# Tuning a minibinder against a bacterial regulator of ribonuclease activity B domain

The target is a bacterial regulator of ribonuclease activity B domain-containing protein.

Target sequence: MMNLRFFNKFLIIFTLLFSTISTAQEYPITKKSLIVMFNNIKKNTDWDMSKPMLWGYFFTDNHKEKLEDLAQILKKNGYDIVDIYLSDKDTPNEPDLWWLHVEKVEIHTPKSLYNRNIYLYQLAENNNIESYDGMDVGLVSDVQTTH

Starting binder: MSNFEWYFFSGKEDGEEFTPEERRRRISRLKHRLSPEDRERFLAKLAQYSDEELLRTLDEIVEEFMAERRARLAAAA

Backbone model:
Amino acid sequence: MMNLRFFNKFLIIFTLLFSTISTAQEYPITKKSLIVMFNNIKKNTDWDMSKPMLWGYFFTDNHKEKLEDLAQILKKNGYDIVDIYLSDKDTPNEPDLWWLHVEKVEIHTPKSLYNRNIYLYQLAENNNIESYDGMDVGLVSDVQTTH
Amino acid sequence: MSNFEWYFFSGKEDGEEFTPEERRRRISRLKHRLSPEDRERFLAKLAQYSDEELLRTLDEIVEEFMAERRARLAAAA
């Protein structure tokens, strides 16, 4: 006969396993959508995605201070902090929506970007951030003039 | 920063509609990258479409706007 303390420990473990399985399945940004993204870049630009690009990553929350804390974590992990800014409101009664914009110069494939997005989704969840809102990419602005 | 070209991920496949929230967030990220002048041009372009059309075609409109911007910046260079 299990005592109450062991029974509760067993239930907690079982619940955590089920929760983990449920949450691992469907973040909004899919691998298929990233393949489409890279194909669209190939179609619409002359960019060479095999070279370092300037990747932007975006988070949102109603509380600026939560994004300030997340920014410090990202800075320690090699991201450049570009801005924390308040979104324009379409109507005056909308709640505040704060954005964190970070950047990193790096190379991605659809697979590596998918894995990065999983990490960023999980980072937002673990820090009680409302949303990881996705990425953009641009050319590195500093063409090495010393070469 | 206003002179740099950017590709903005939307997550939409061809023919997928945006929700109103997804549209609002997409527009907000684009405006953040744009100069004040280009924000005015972007809003003027969006005003040519109904809300319903924007939910269906926002990515096509954005790509067209970005192509027009590239052409204008190239002509000024």

Every structure and binding outcome here is computed, not measured.

## R25Q and R29S

Following R25Q and R29S, the complex is predicted to be far less stable. In the binder's first helix, R25 forms salt bridges with target E130 and D133 and a hydrogen bond to T60, while R29 bonds to the target backbone from D133 to M135. The shorter, neutral replacements still touch target W99 but lose these polar links, which probably explains their joint cost. The starting design remains the baseline.

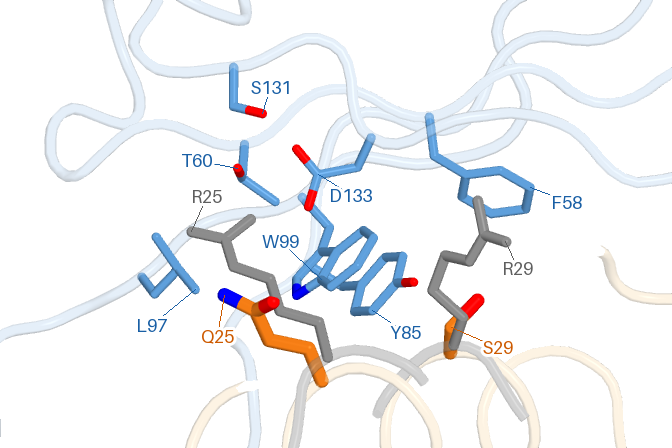
R25Q and R29S, with old side chains gray, new ones orange, and target residues including T60, W99 and D133 blue. Each close-up shows one of several predicted models, with close polar atoms joined by dashes; some don't hold up in repeat predictions, and the text doesn't count them.

## F4R and S28Q

The predicted verdict on F4R and S28Q is improved binding. In the first helix, Q28 keeps serine's hydrogen bond to target S87 and also reaches the backbone of D88. Loop residue R4 grazes the target around L139, where phenylalanine had no lasting contact, and binder R24 gains a salt bridge to target D90. Either edit could be responsible, and both join the baseline.

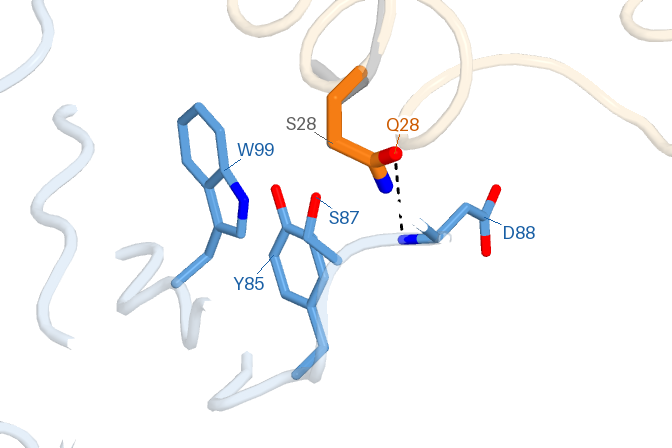
S28Q beside target S87, D88 and W99.

## R25H and R33K

Versus the baseline, the mutant with R25H and R33K is expected to bind about equally well. H25 gives up arginine's salt bridges but hydrogen-bonds to target D133. Further along the helix, K33 still pairs with target D136, though no longer with E103 or H101. The surviving polar links may be enough. Neither edit is kept.

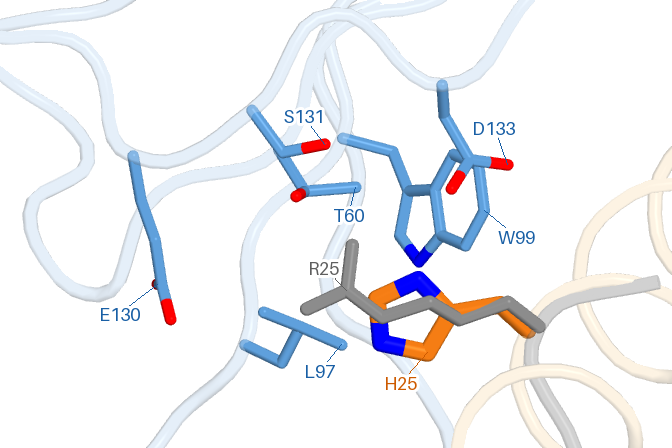
R25H with target L97, W99 and D133.

## R4F and R25W

Predicted affinity after R4F and R25W is sharply reduced. W25 lies against target L97 and W99 but makes none of arginine's bonds, and binder R29 also loses its salt bridge to target D133. F4 now rests on target W47. A bulky, uncharged ring at 25 plausibly suits the acidic patch poorly, though the pair is not tested separately. The baseline stands.

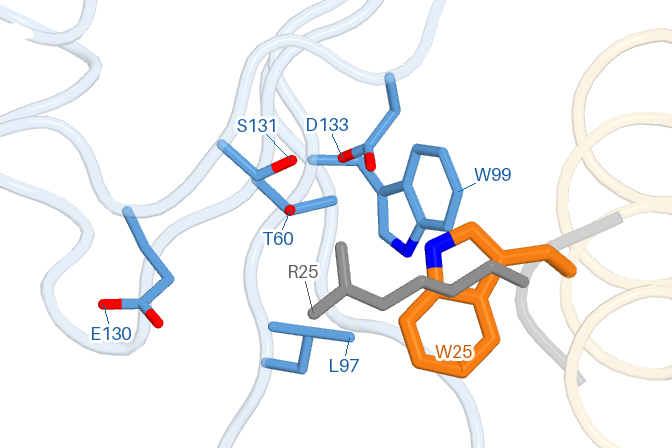
R25W near target W99, E130 and D133.

## W6F and G11Y

The modeled complex suggests that W6F and G11Y leave binding essentially unchanged. On the binder's strand, W6 covers target L54 and D136 through G138, whereas the smaller phenylalanine only skims the surface. In the following loop, Y11 reaches target I29, which glycine did not. Gain and loss may cancel, and neither edit is carried forward.

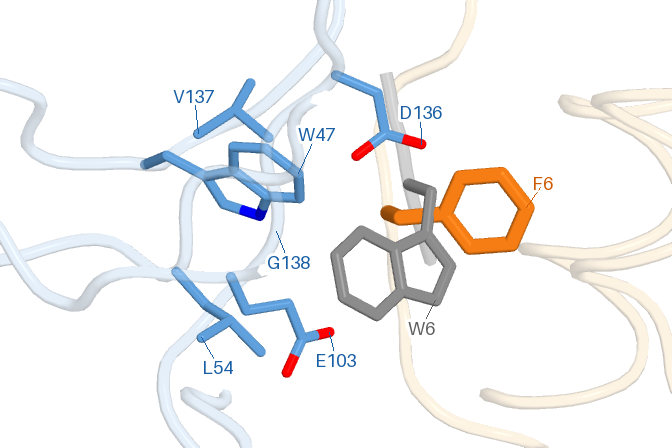
W6F alongside target L54, V137 and G138.

## Q28R and H32Q

Applied to the baseline, Q28R and H32Q are predicted to strongly disfavor binding. R28 gains salt bridges to target D90 and E94 but leaves S87 and W99. One helical turn away, Q32 keeps target Y85 while losing histidine's contact with F58 and hydrogen bond to H101. New charge pairs with a loop apparently cannot replace that close fit, and both edits are dropped.

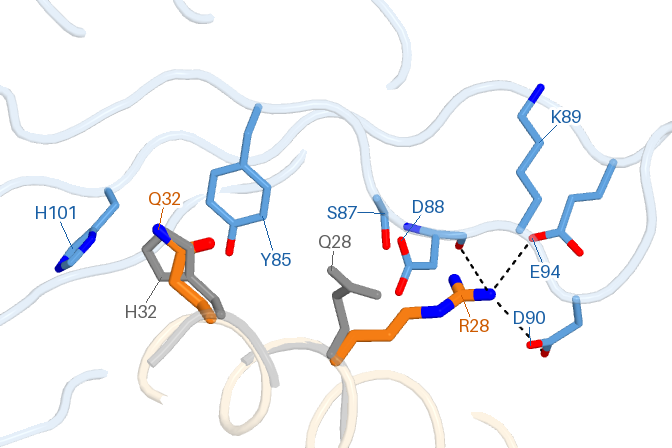
Q28R and H32Q among target Y85, S87, D90, E94 and H101.

## R4I and E5D

Following R4I and E5D, the modeled complex is about equally stable. Like arginine, I4 only brushes the target. Its loop neighbor D5 preserves glutamate's negative charge and contact with target W47, and adds a backbone hydrogen bond to L139. The shorter acid seems an adequate substitute, but the baseline stays as it is.

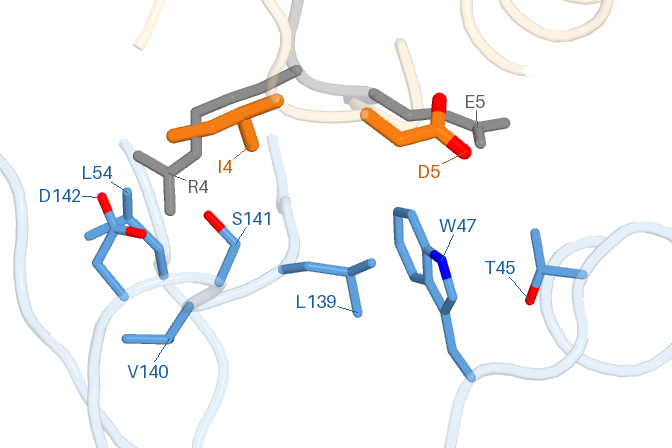
R4I and E5D by target W47, L139 and S141.

## R26F

The computed verdict on R26F is improved binding. Neither side chain at this first-helix position makes lasting contact with the target, and binder R29 even loses a hydrogen bond to the backbone of target M135. The contacts do not explain the gain, although an effect on the binder's own packing is possible. F26 enters the baseline.

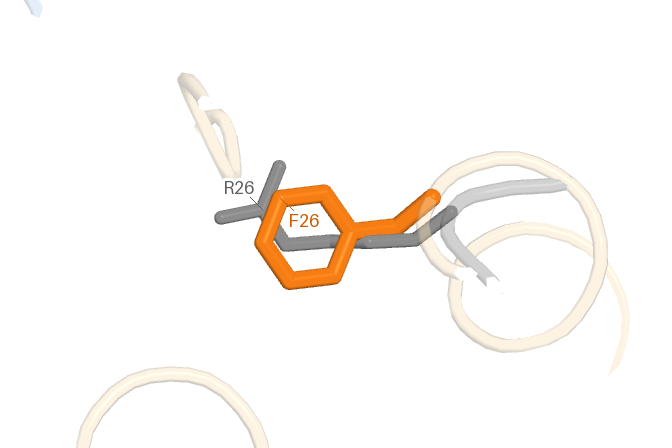
R26F, with no target residue close enough to draw.

## F8E and R25L

Versus the baseline, the mutant with F8E and R25L is predicted to bind worse. On the strand, E8 puts a negative charge near target D136, which phenylalanine merely grazed. L25 retains target W99 but cannot bond to T60, E130 or D133. Repulsion and lost charge pairing could both contribute, despite a new salt bridge from binder R4 to target E103. Neither edit stays.

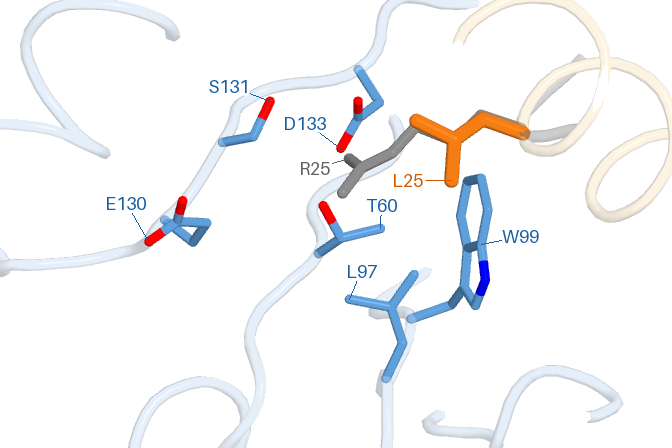
R25L facing target T60, W99, E130 and D133.

## Y7M

Predicted affinity after Y7M is about the same. Methionine loses tyrosine's hydrogen bond to target N40 and contact with M37, yet still nestles against N40, I41 and W47. The strand's backbone bond to target V137 survives, and binder F9 adds one to target M135. An aromatic ring looks optional here, though the baseline keeps Y7.

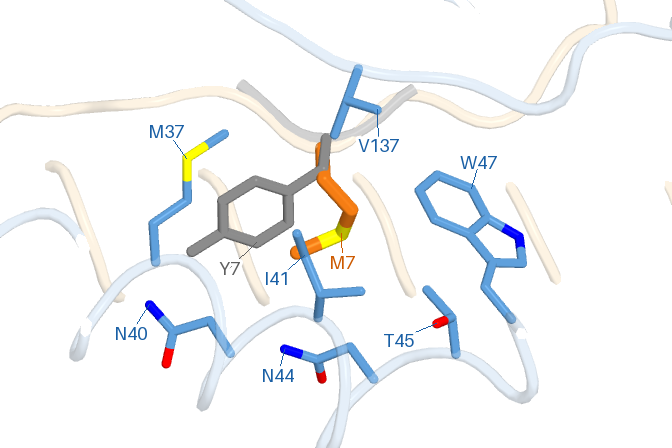
Y7M amid target M37, N40, I41 and W47.

## W6I and Y7Q

The modeled complex suggests that W6I and Y7Q make little difference to binding. I6 touches target D136 instead of L54, V137 and G138. Q7 leaves target M37 and N40 but holds on to I41, W47 and the backbone bond with V137. Backbone pairing may be why this strand tolerates such different side chains. The baseline is unchanged.

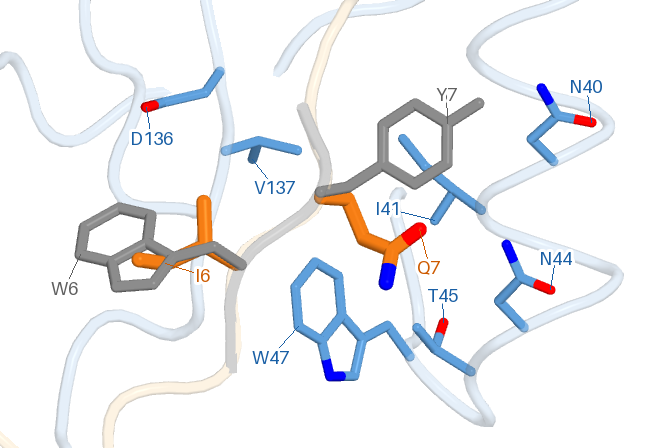
W6I and Y7Q with target I41, W47, D136 and V137.

## F8Y and Q28N

Applied to the baseline, F8Y and Q28N are roughly neutral for predicted binding. Y8 remains at the fringe of the interface. N28, though shorter than glutamine, preserves the hydrogen bonds to target S87 and the D88 backbone, along with the W99 contact. Either amide seems to serve, and neither edit is adopted.

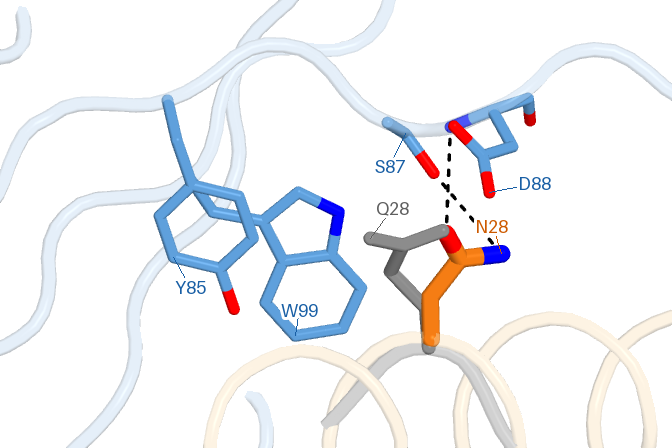
Q28N next to target S87, D88 and W99.

## E5T

Following E5T, the complex is predicted to be much less stable. Threonine keeps the backbone bond to target L139 but loses W47, while binder R4 lets go of the backbone of target L139 and V140. Since aspartate was tolerated, losing the negative charge or adding a branched side chain may unsettle this loop. E5 stays.

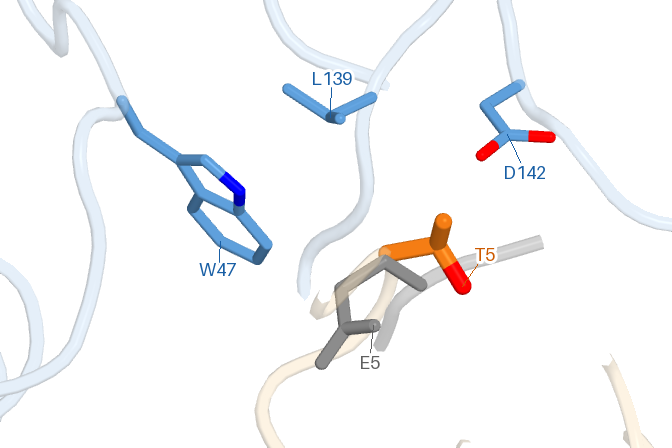
E5T near target W47, L139 and D142.

## Y7F and R70E

The predicted verdict on Y7F and R70E is essentially unchanged binding. F7 fills tyrosine's place without its hydrogen bond to target N40, again suggesting that bond is dispensable. In the third helix, E70 gives up only a glancing contact with target N44. Both edits are set aside.

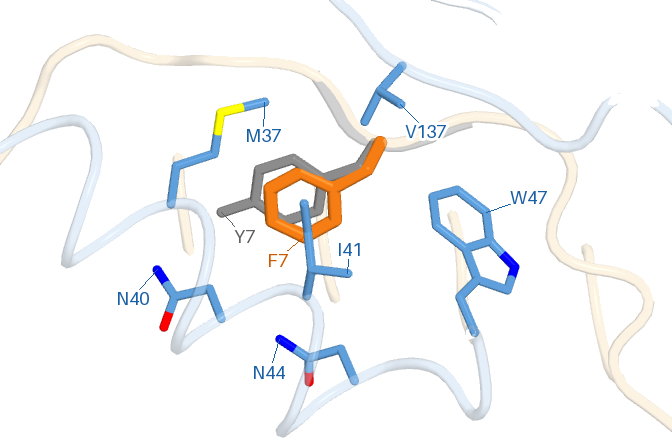
Y7F among target M37, N40, I41 and W47.

## R4G

Versus the baseline, the R4G mutant is expected to bind about as well. Glycine loses arginine's hydrogen bonds to the backbone of target L139 and V140, and binder E5 slips off target W47. These same losses accompanied E5T, so they alone are unlikely to explain that mutant's large drop. The baseline retains R4.

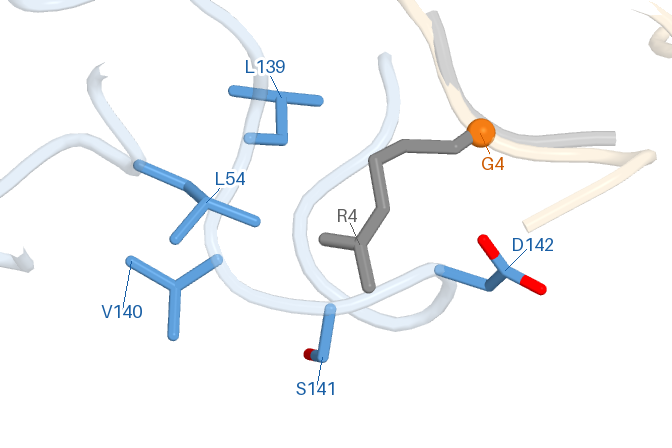
R4G beside target L54, L139 and V140.

## L30V and E63Q

Predicted affinity after L30V and E63Q is improved. In the third helix, E63 hydrogen-bonds to target N40, whereas Q63 bonds to N44. Position 30, in the first helix, has no persistent target contact with either side chain. The exchanged bond does not clearly explain the gain, and credit cannot be divided. Both edits are kept.

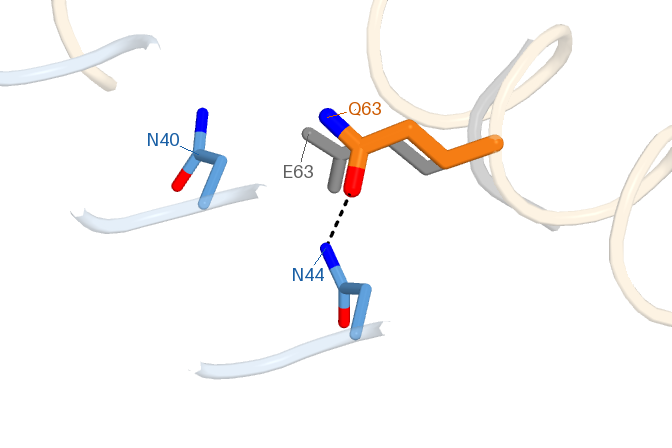
E63Q with target N40 and N44.

## F4R, R26F, S28Q, L30V and E63Q together

The best design in the series carries these five edits and is predicted to bind far better than the start.

Final binder: MSNREWYFFSGKEDGEEFTPEERRRFIQRVKHRLSPEDRERFLAKLAQYSDEELLRTLDEIVQEFMAERRARLAAAA

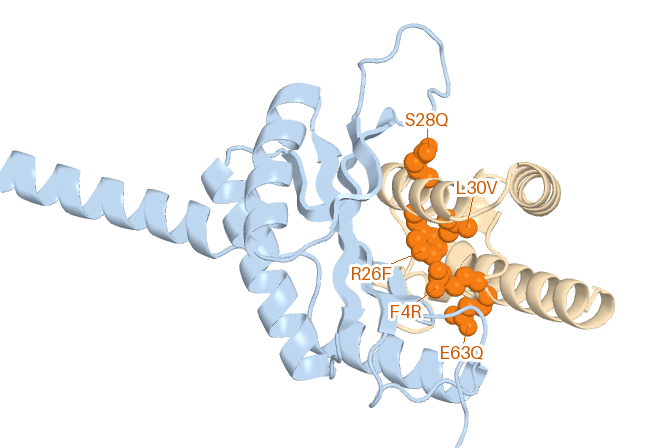
The final complex, with the target pale blue, the binder pale orange, and side chains that differ from the start as orange spheres.

## What this target wants from a binder

The predictions favor a helix that presents positive charges and hydrogen bond donors to target E103, E130, D133 and D136. Binder R25, R29 and R33 fill this role, with H25 and K33 tolerated together. They also favor an amide at 28, reaching target S87 and D88, and histidine at 32 against target Y85 and H101. F26 helps without direct contact, and V30 and Q63 help as a pair.

On the strand, the models favor backbone pairing with target V137, with binder position 7 resting on target I41 and W47. Aromatic residues, methionine and glutamine all fit there, and position 6 accepts several hydrophobic side chains. Binder F9 sits against target I29, L34 and M37 but is never varied. In the preceding loop, position 4 is permissive, while position 5 appears to prefer an acid.

The predictions argue most directly against threonine at 5. On the evidence of paired edits, they also discourage residues at 25 that make no polar link to target D133, serine at 29, an acid at 8, and arginine at 28 combined with glutamine at 32.